# Side-chain replacements in a minibinder for a Vibrio integrase

The target is a site-specific integrase from Vibrio, possibly just one domain of it.

Target sequence: EQHALSTQLCHESGIRAHELLSLRPSGEVNPSPRDVHPNKFAHLPNESKAYTVNGKGGLIREVQIPNHLAEKLEERRLDTPQQLSDRGVNYESHYNIAGGHKFSDAFSKASSRALGYSNGAHGLRHSYAQNRYEQLANHFERIDVMTIISQELGHFRPDITEVYLR

Starting binder: QESAMLRNSRQTLASFVSRGRISRRQARRTLRALSRTARARRRAGASGEDDDDDLFDIFLELLWRALQ

Every structure and outcome here comes from computation, and no binding has been measured.

## F16Y and E61Q

Binder F16 rests against the target's Q130 and Y133, while binder E61 forms a salt bridge with target R157 and touches T161 and L165. What do F16Y and E61Q do?

Result: The calculation strongly disfavors the pair. Y16 keeps only Q130, and Q61 only T161. Losing the aromatic contact or the salt bridge could be responsible.

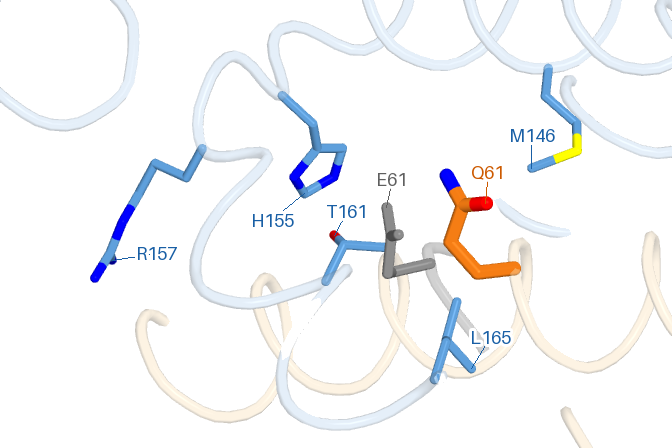
E61Q near target R157, T161 and L165, with the old side chain gray, the new one orange and target residues blue. Dashes in these pictures mark polar contacts in a single prediction; the discussion ignores those that don't recur across predictions.

## A4Y and L62W

Binder A4 touches target N119, and L62 touches target L165. How do the larger rings of A4Y and L62W fare?

Result: They are predicted to be highly deleterious. Y4 spreads across target S118, N119 and G120, but W62 has no lasting contact. Tryptophan may fit poorly where leucine met leucine.

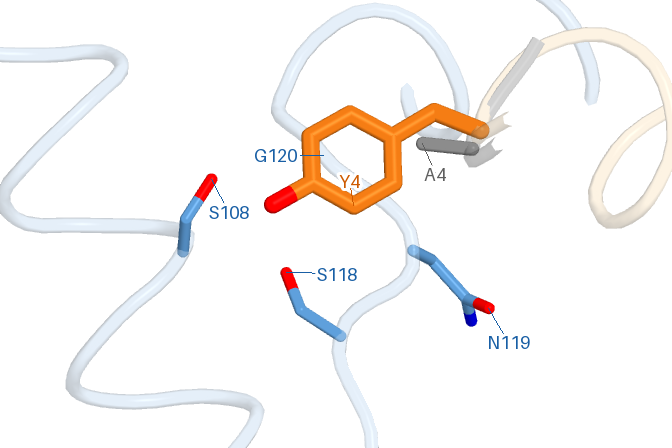
A4Y beside target S118, N119 and G120.

## R7N, Q11Y and R21Q

Binder R7 contacts target Y117 and the S118 backbone, Q11 hydrogen-bonds to target Y117 and N119, and R21 meets target Y133 and E134. What follows from R7N, Q11Y and R21Q?

Result: This design is heavily disfavored. Q21 gives up the E134 salt bridge but hydrogen-bonds to target Y133 and R142. N7 and Y11 both disengage, probably loosening the first helix.

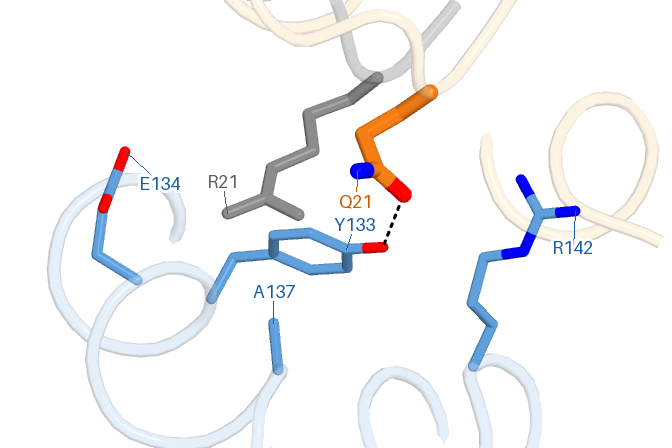
R21Q with target Y133, E134 and R142.

## M5I and L67V

Binder M5 lies against target H126, and L67 contacts target Y133, R142 and M146. What is the effect of M5I and L67V?

Result: The calculation favors the pair, which becomes the best design so far. I5 shifts to target H122, and V67 sits against R142 and M146. Compact, branched side chains may settle more easily here, though neither replacement is tested alone.

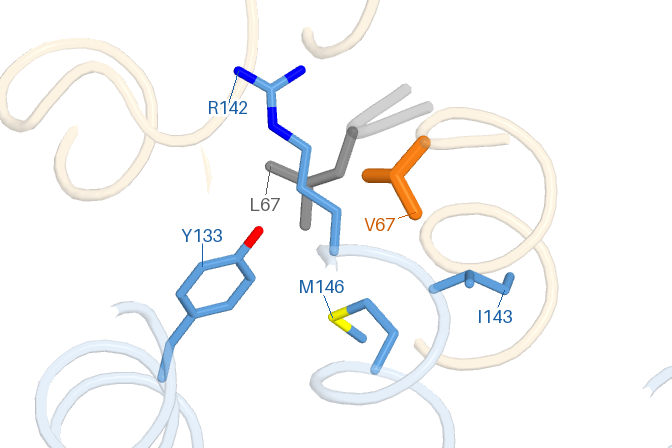
L67V with target Y133, R142 and M146.

## R19E and D52S

Binder R19 forms a salt bridge with target E134, and D52 touches target H122. What happens with R19E and D52S?

Result: A large loss is predicted. S52 still touches H122, but E19 loses its hold on the target. Placing an acid near E134 plausibly turns attraction into repulsion.

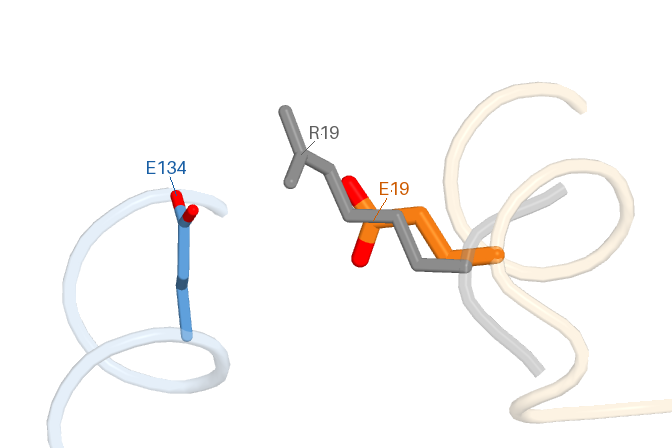
R19E and target E134.

## F16L, E49K and E61K

Binder F16 contacts target Q130 and Y133, E49 hydrogen-bonds to target S104, and E61 engages target H155 and R157. How do F16L, E49K and E61K compare?

Result: They are strongly disfavored by the calculation. L16 retains only Y133, K49 pairs with target D105, and K61 touches H155 without the R157 bridge. Lysines may be unwelcome near the target's arginines, and the lost ring could also matter.

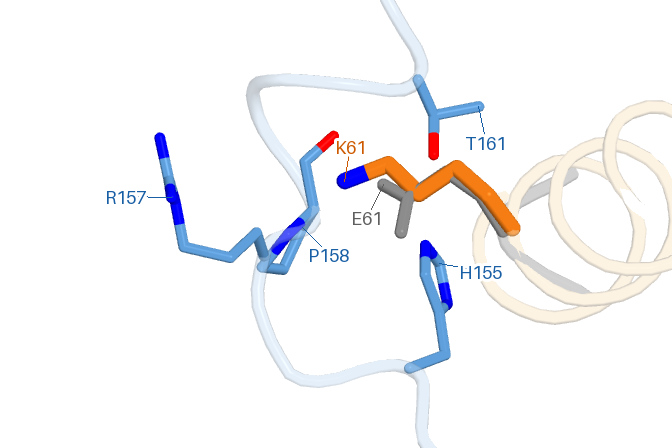
E61K near target H155 and R157.

## R7Q, D54N and Q68Y

Binder R7 engages target Y117, S118 and N119, D54 pairs with target K56, and Q68 touches target I143. What comes of R7Q, D54N and Q68Y?

Result: The combination is predicted to be very deleterious. Q7 only grazes the loop, N54 trades a salt bridge for a hydrogen bond, and Y68 stays on I143. Weaker polar anchoring is a likely cause.

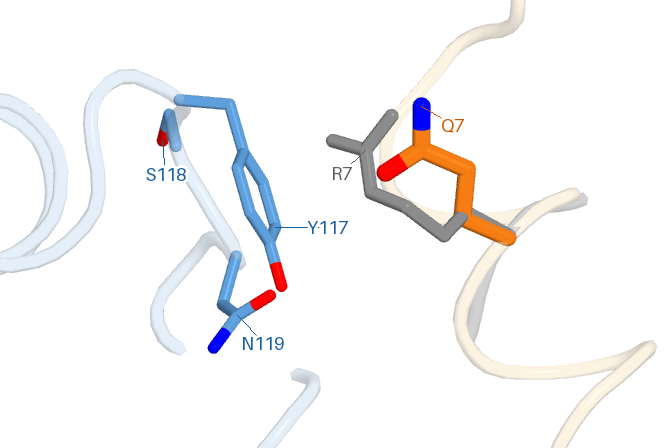
R7Q beside target Y117, S118 and N119.

## S15T and L60F

Binder S15 just brushes target Q130, and L60 lies against target L153 and H155. Do S15T and L60F make a difference?

Result: The pair is predicted to be neutral and is not kept. T15 rests on Q130, while F60 additionally reaches target M146, I149 and S150. Losses elsewhere, including the hydrogen bond from binder W64 to target T147, may offset this.

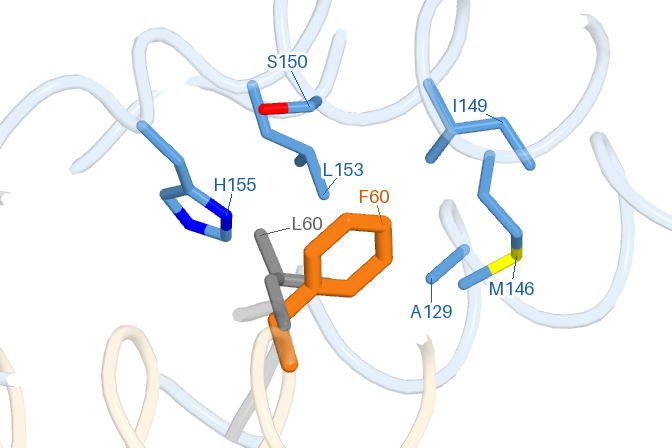
L60F among target M146, I149, S150, L153 and H155.

## L60F and W64F

Binder L60 still touches target L153 and H155, while W64 contacts target I143, M146 and R157 and hydrogen-bonds to T147. What about L60F with W64F?

Result: This design is favored and is now the best so far. F60 covers target M146, I149, S150 and L153, and F64 keeps the tryptophan's neighbors without its hydrogen bond. Since L60F brought no gain alongside S15T, the smaller ring one helical turn away may help accommodate it.

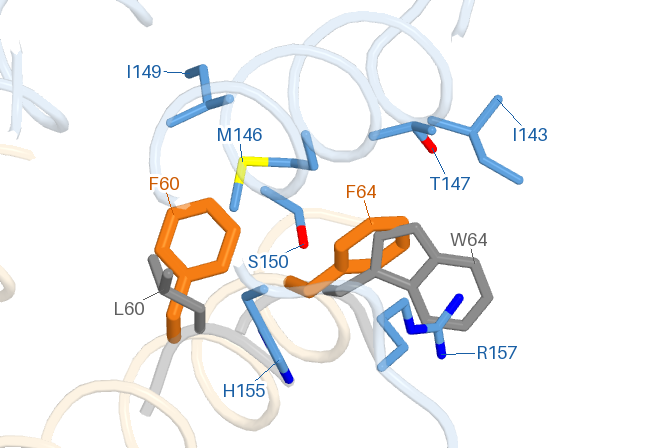
W64F and L60F with target I143, M146, T147 and I149.

## S15N, R21Y and E61G

Binder S15 hydrogen-bonds to target Q130, R21 touches target Y133 and pairs with E134, and E61 pairs with target R157. How do S15N, R21Y and E61G fare?

Result: They are predicted to be beneficial, and all are carried forward. N15 rests on Q130, Y21 lies against Y133, and G61 hardly meets the target. Both salt bridges disappear, so neither seems essential. Aromatic packing may compensate, but the contacts do not fully explain the gain.

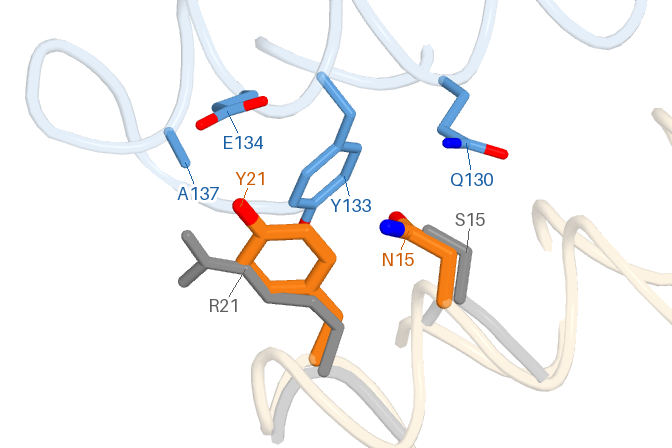
R21Y and S15N near target Q130, Y133 and E134.

## R7K, R19E and D52E

Binder R7 holds the target's Y117–N119 loop, R19 pairs with target E134, and D52 touches target H122. What do R7K, R19E and D52E bring?

Result: The calculation disfavors them by a wide margin. E52 stays on H122, K7 lets go, and E19 touches target Y133 instead of E134. Lysine, like asparagine and glutamine, seems unable to reproduce arginine's hydrogen bonds to the loop.

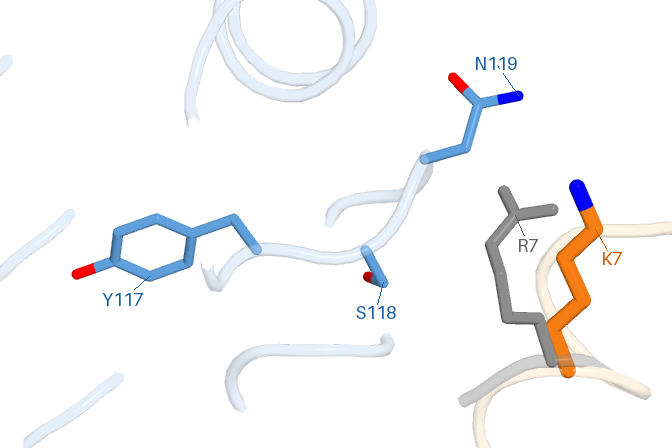
R7K beside target Y117, S118 and N119.

## S9Y and Y21F

Binder S9 hydrogen-bonds to target H126, and Y21 leans on target Y133. What changes with S9Y and Y21F?

Result: The predicted effect is strongly deleterious. F21 stays on Y133, and Y9 touches H126 without the hydrogen bond. Binder I5 and N8 lose target H122, suggesting that the added bulk displaces the first helix.

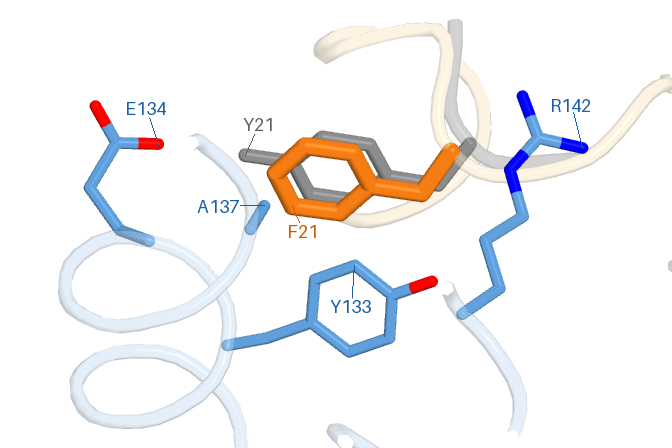
Y21F with target Y133 and R142.

## A4H, N8H and D53Q

Binder A4 touches target N119, N8 engages target H122, G123 and H126, and D53 is only loosely in contact. How are A4H, N8H and D53Q received?

Result: They are heavily disfavored. Both histidines hydrogen-bond to the target's S118–G120 loop, and Q53 bonds to target R125. These added contacts do not explain the decline.

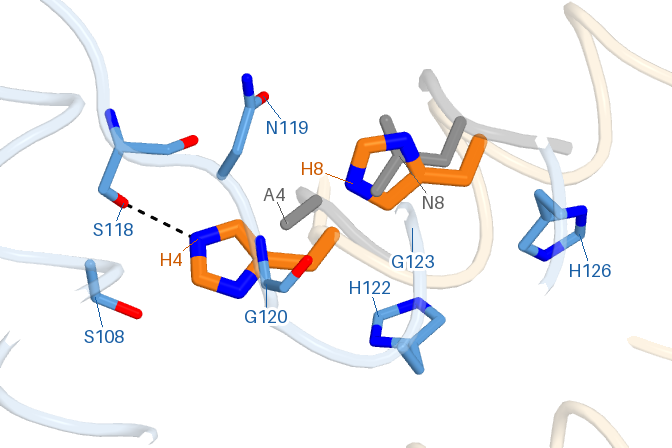
N8H and A4H near target S118, N119, G120, H122 and H126.

## Y21F, E49R and D57S

Binder Y21 touches target Y133, E49 engages target R87 and S104, and D57 forms salt bridges with target R16, K56 and R125. What follows from Y21F, E49R and D57S?

Result: The calculation strongly disfavors this design. F21 keeps Y133, but R49 brings positive charge next to R87, and S57 holds only target H155. Removing acids from this basic surface is probably costly.

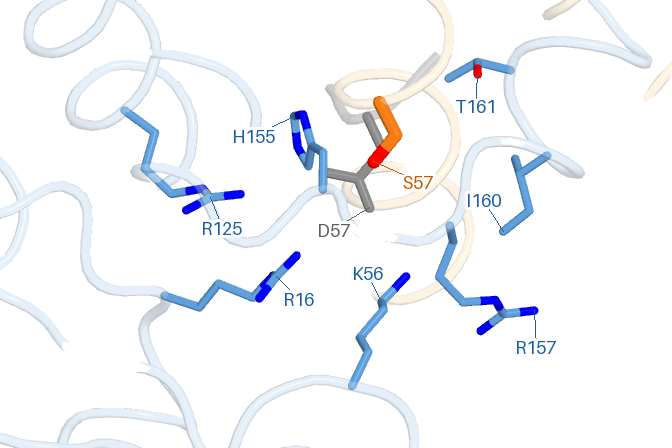
D57S with target R16, K56, R125 and H155.

## F59L, R65E and V67E

Binder F59 rests on target H126, R65 skims target T161 and L165, and V67 contacts target Y133, R142 and M146. What is the effect of F59L, R65E and V67E?

Result: Together they are predicted to be highly deleterious. L59 scarcely reaches H126, E65 has no stable partner, and E67 retains only R142. Lost nonpolar packing is the likely problem.

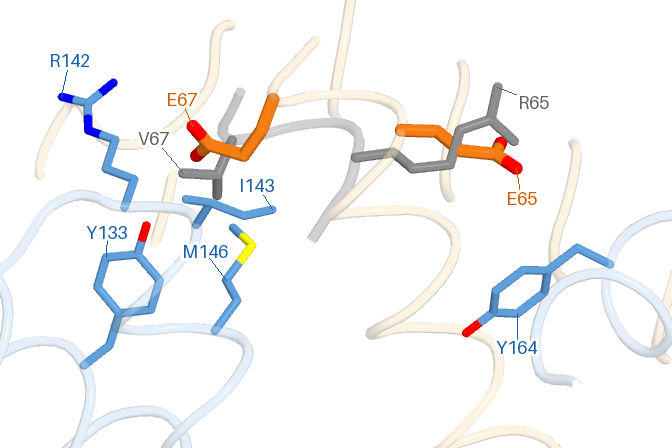
V67E and R65E near target Y133, R142 and M146, with the old binder overlaid on the new pose.

## N15S and F60M

Binder N15 touches target Q130, and F60 sits among target A129, M146, I149, S150, L153 and H155. How do N15S and F60M compare?

Result: The pair is disfavored by a large margin. S15 hydrogen-bonds to Q130, but M60 loses M146, I149 and S150. Methionine apparently fills this pocket less fully than a ring.

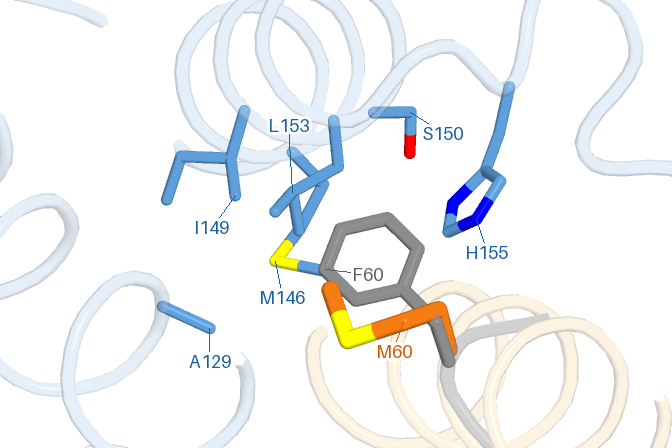
F60M among target A129, M146, I149, S150 and L153.

## R19K and F64M

Binder R19 pairs with target E134, and F64 covers target I143, M146 and T147. What happens with R19K and F64M?

Result: These replacements are predicted to be deleterious. K19 preserves the salt bridge, while M64 touches only M146, making the lost ring the likelier cause.

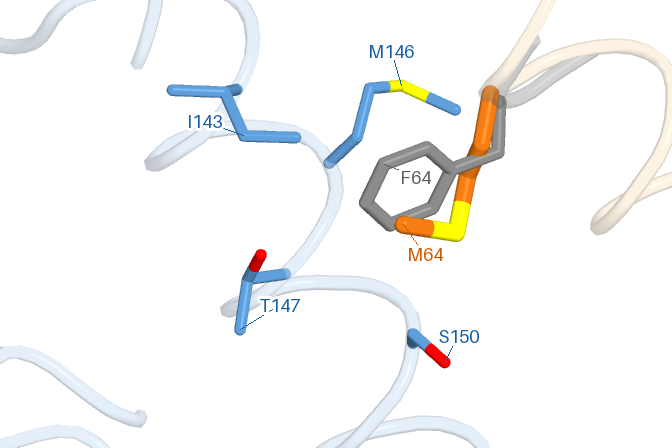
F64M with target I143, M146 and T147.

## F16Y and L63V

Binder F16 contacts target Q130 and Y133, and L63 touches target M146. What do F16Y and L63V do?

Result: The calculation strongly disfavors them. V63 still touches M146, while Y16 loses Q130. Each replacement tried at position 16 drops a neighbor, hinting that phenylalanine fits best.

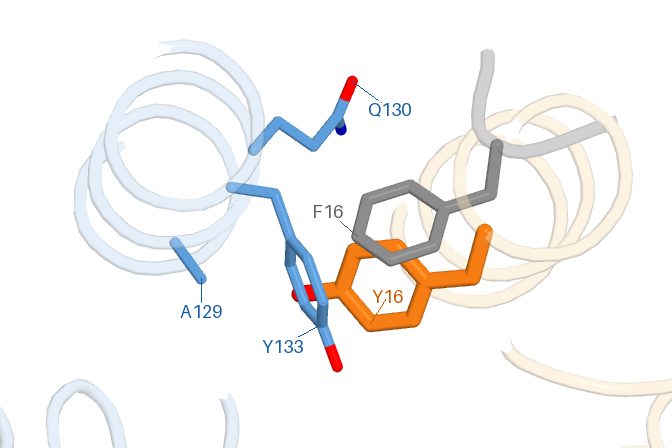
F16Y near target Q130 and Y133.

## Y21W and E49A

Binder Y21 lies against target Y133, and E49 engages target R87 and S104. What comes of Y21W and E49A?

Result: This design is disfavored. W21 leaves Y133 for target A137, R142 and V145, and A49 loses its salt bridge and hydrogen bond. Either change could account for the decline.

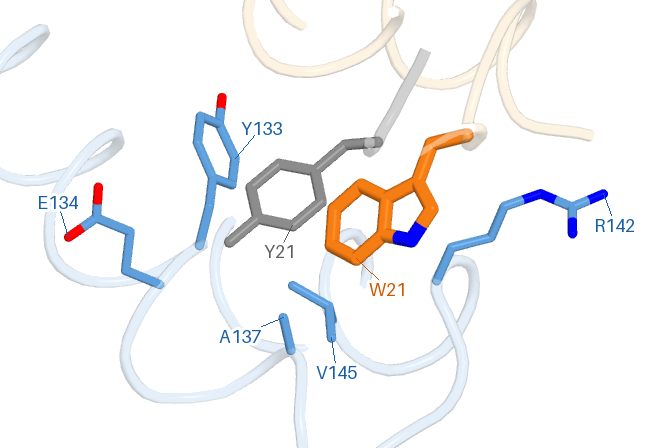
Y21W with target Y133, A137, R142 and V145.

## What the target wants from a binder

The best design overall carries M5I, S15N, R21Y, L60F, E61G, W64F and L67V. It is favored far above the start, and its interface is predicted with confidence.

Final binder: QESAILRNSRQTLANFVSRGYISRRQARRTLRALSRTARARRRAGASGEDDDDDLFDIFFGLLFRAVQ

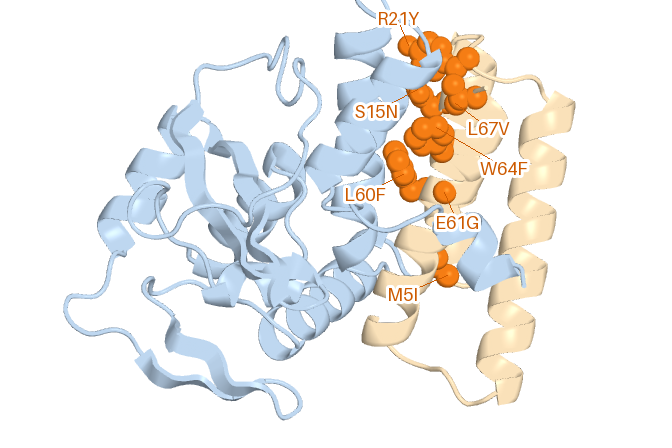
The whole final complex, with the target pale blue, the binder pale orange and side chains that differ from the start as orange spheres.

Because replacements come in groups, preferences at single positions are inferences. The predictions favor a nonpolar face on the binder's third helix, with phenylalanines at 60 and 64 and valine at 67 around target M146, and F56 and F59 against target H126. Nearby, binder F16 and Y21 suit target Y133.

They also favor acids at binder positions 49, 54 and 57, facing the target's R87, K56, R16 and R125. On the first helix, they favor arginine at 7 for the target's Y117–N119 loop and a positive charge at 19 for target E134.

The predictions argue against reversing those charges, putting methionine at 60 or 64, placing an acid at 67, or adding bulk at 4, 8, 9 or 62. Extra contacts alone do not ensure better predicted binding.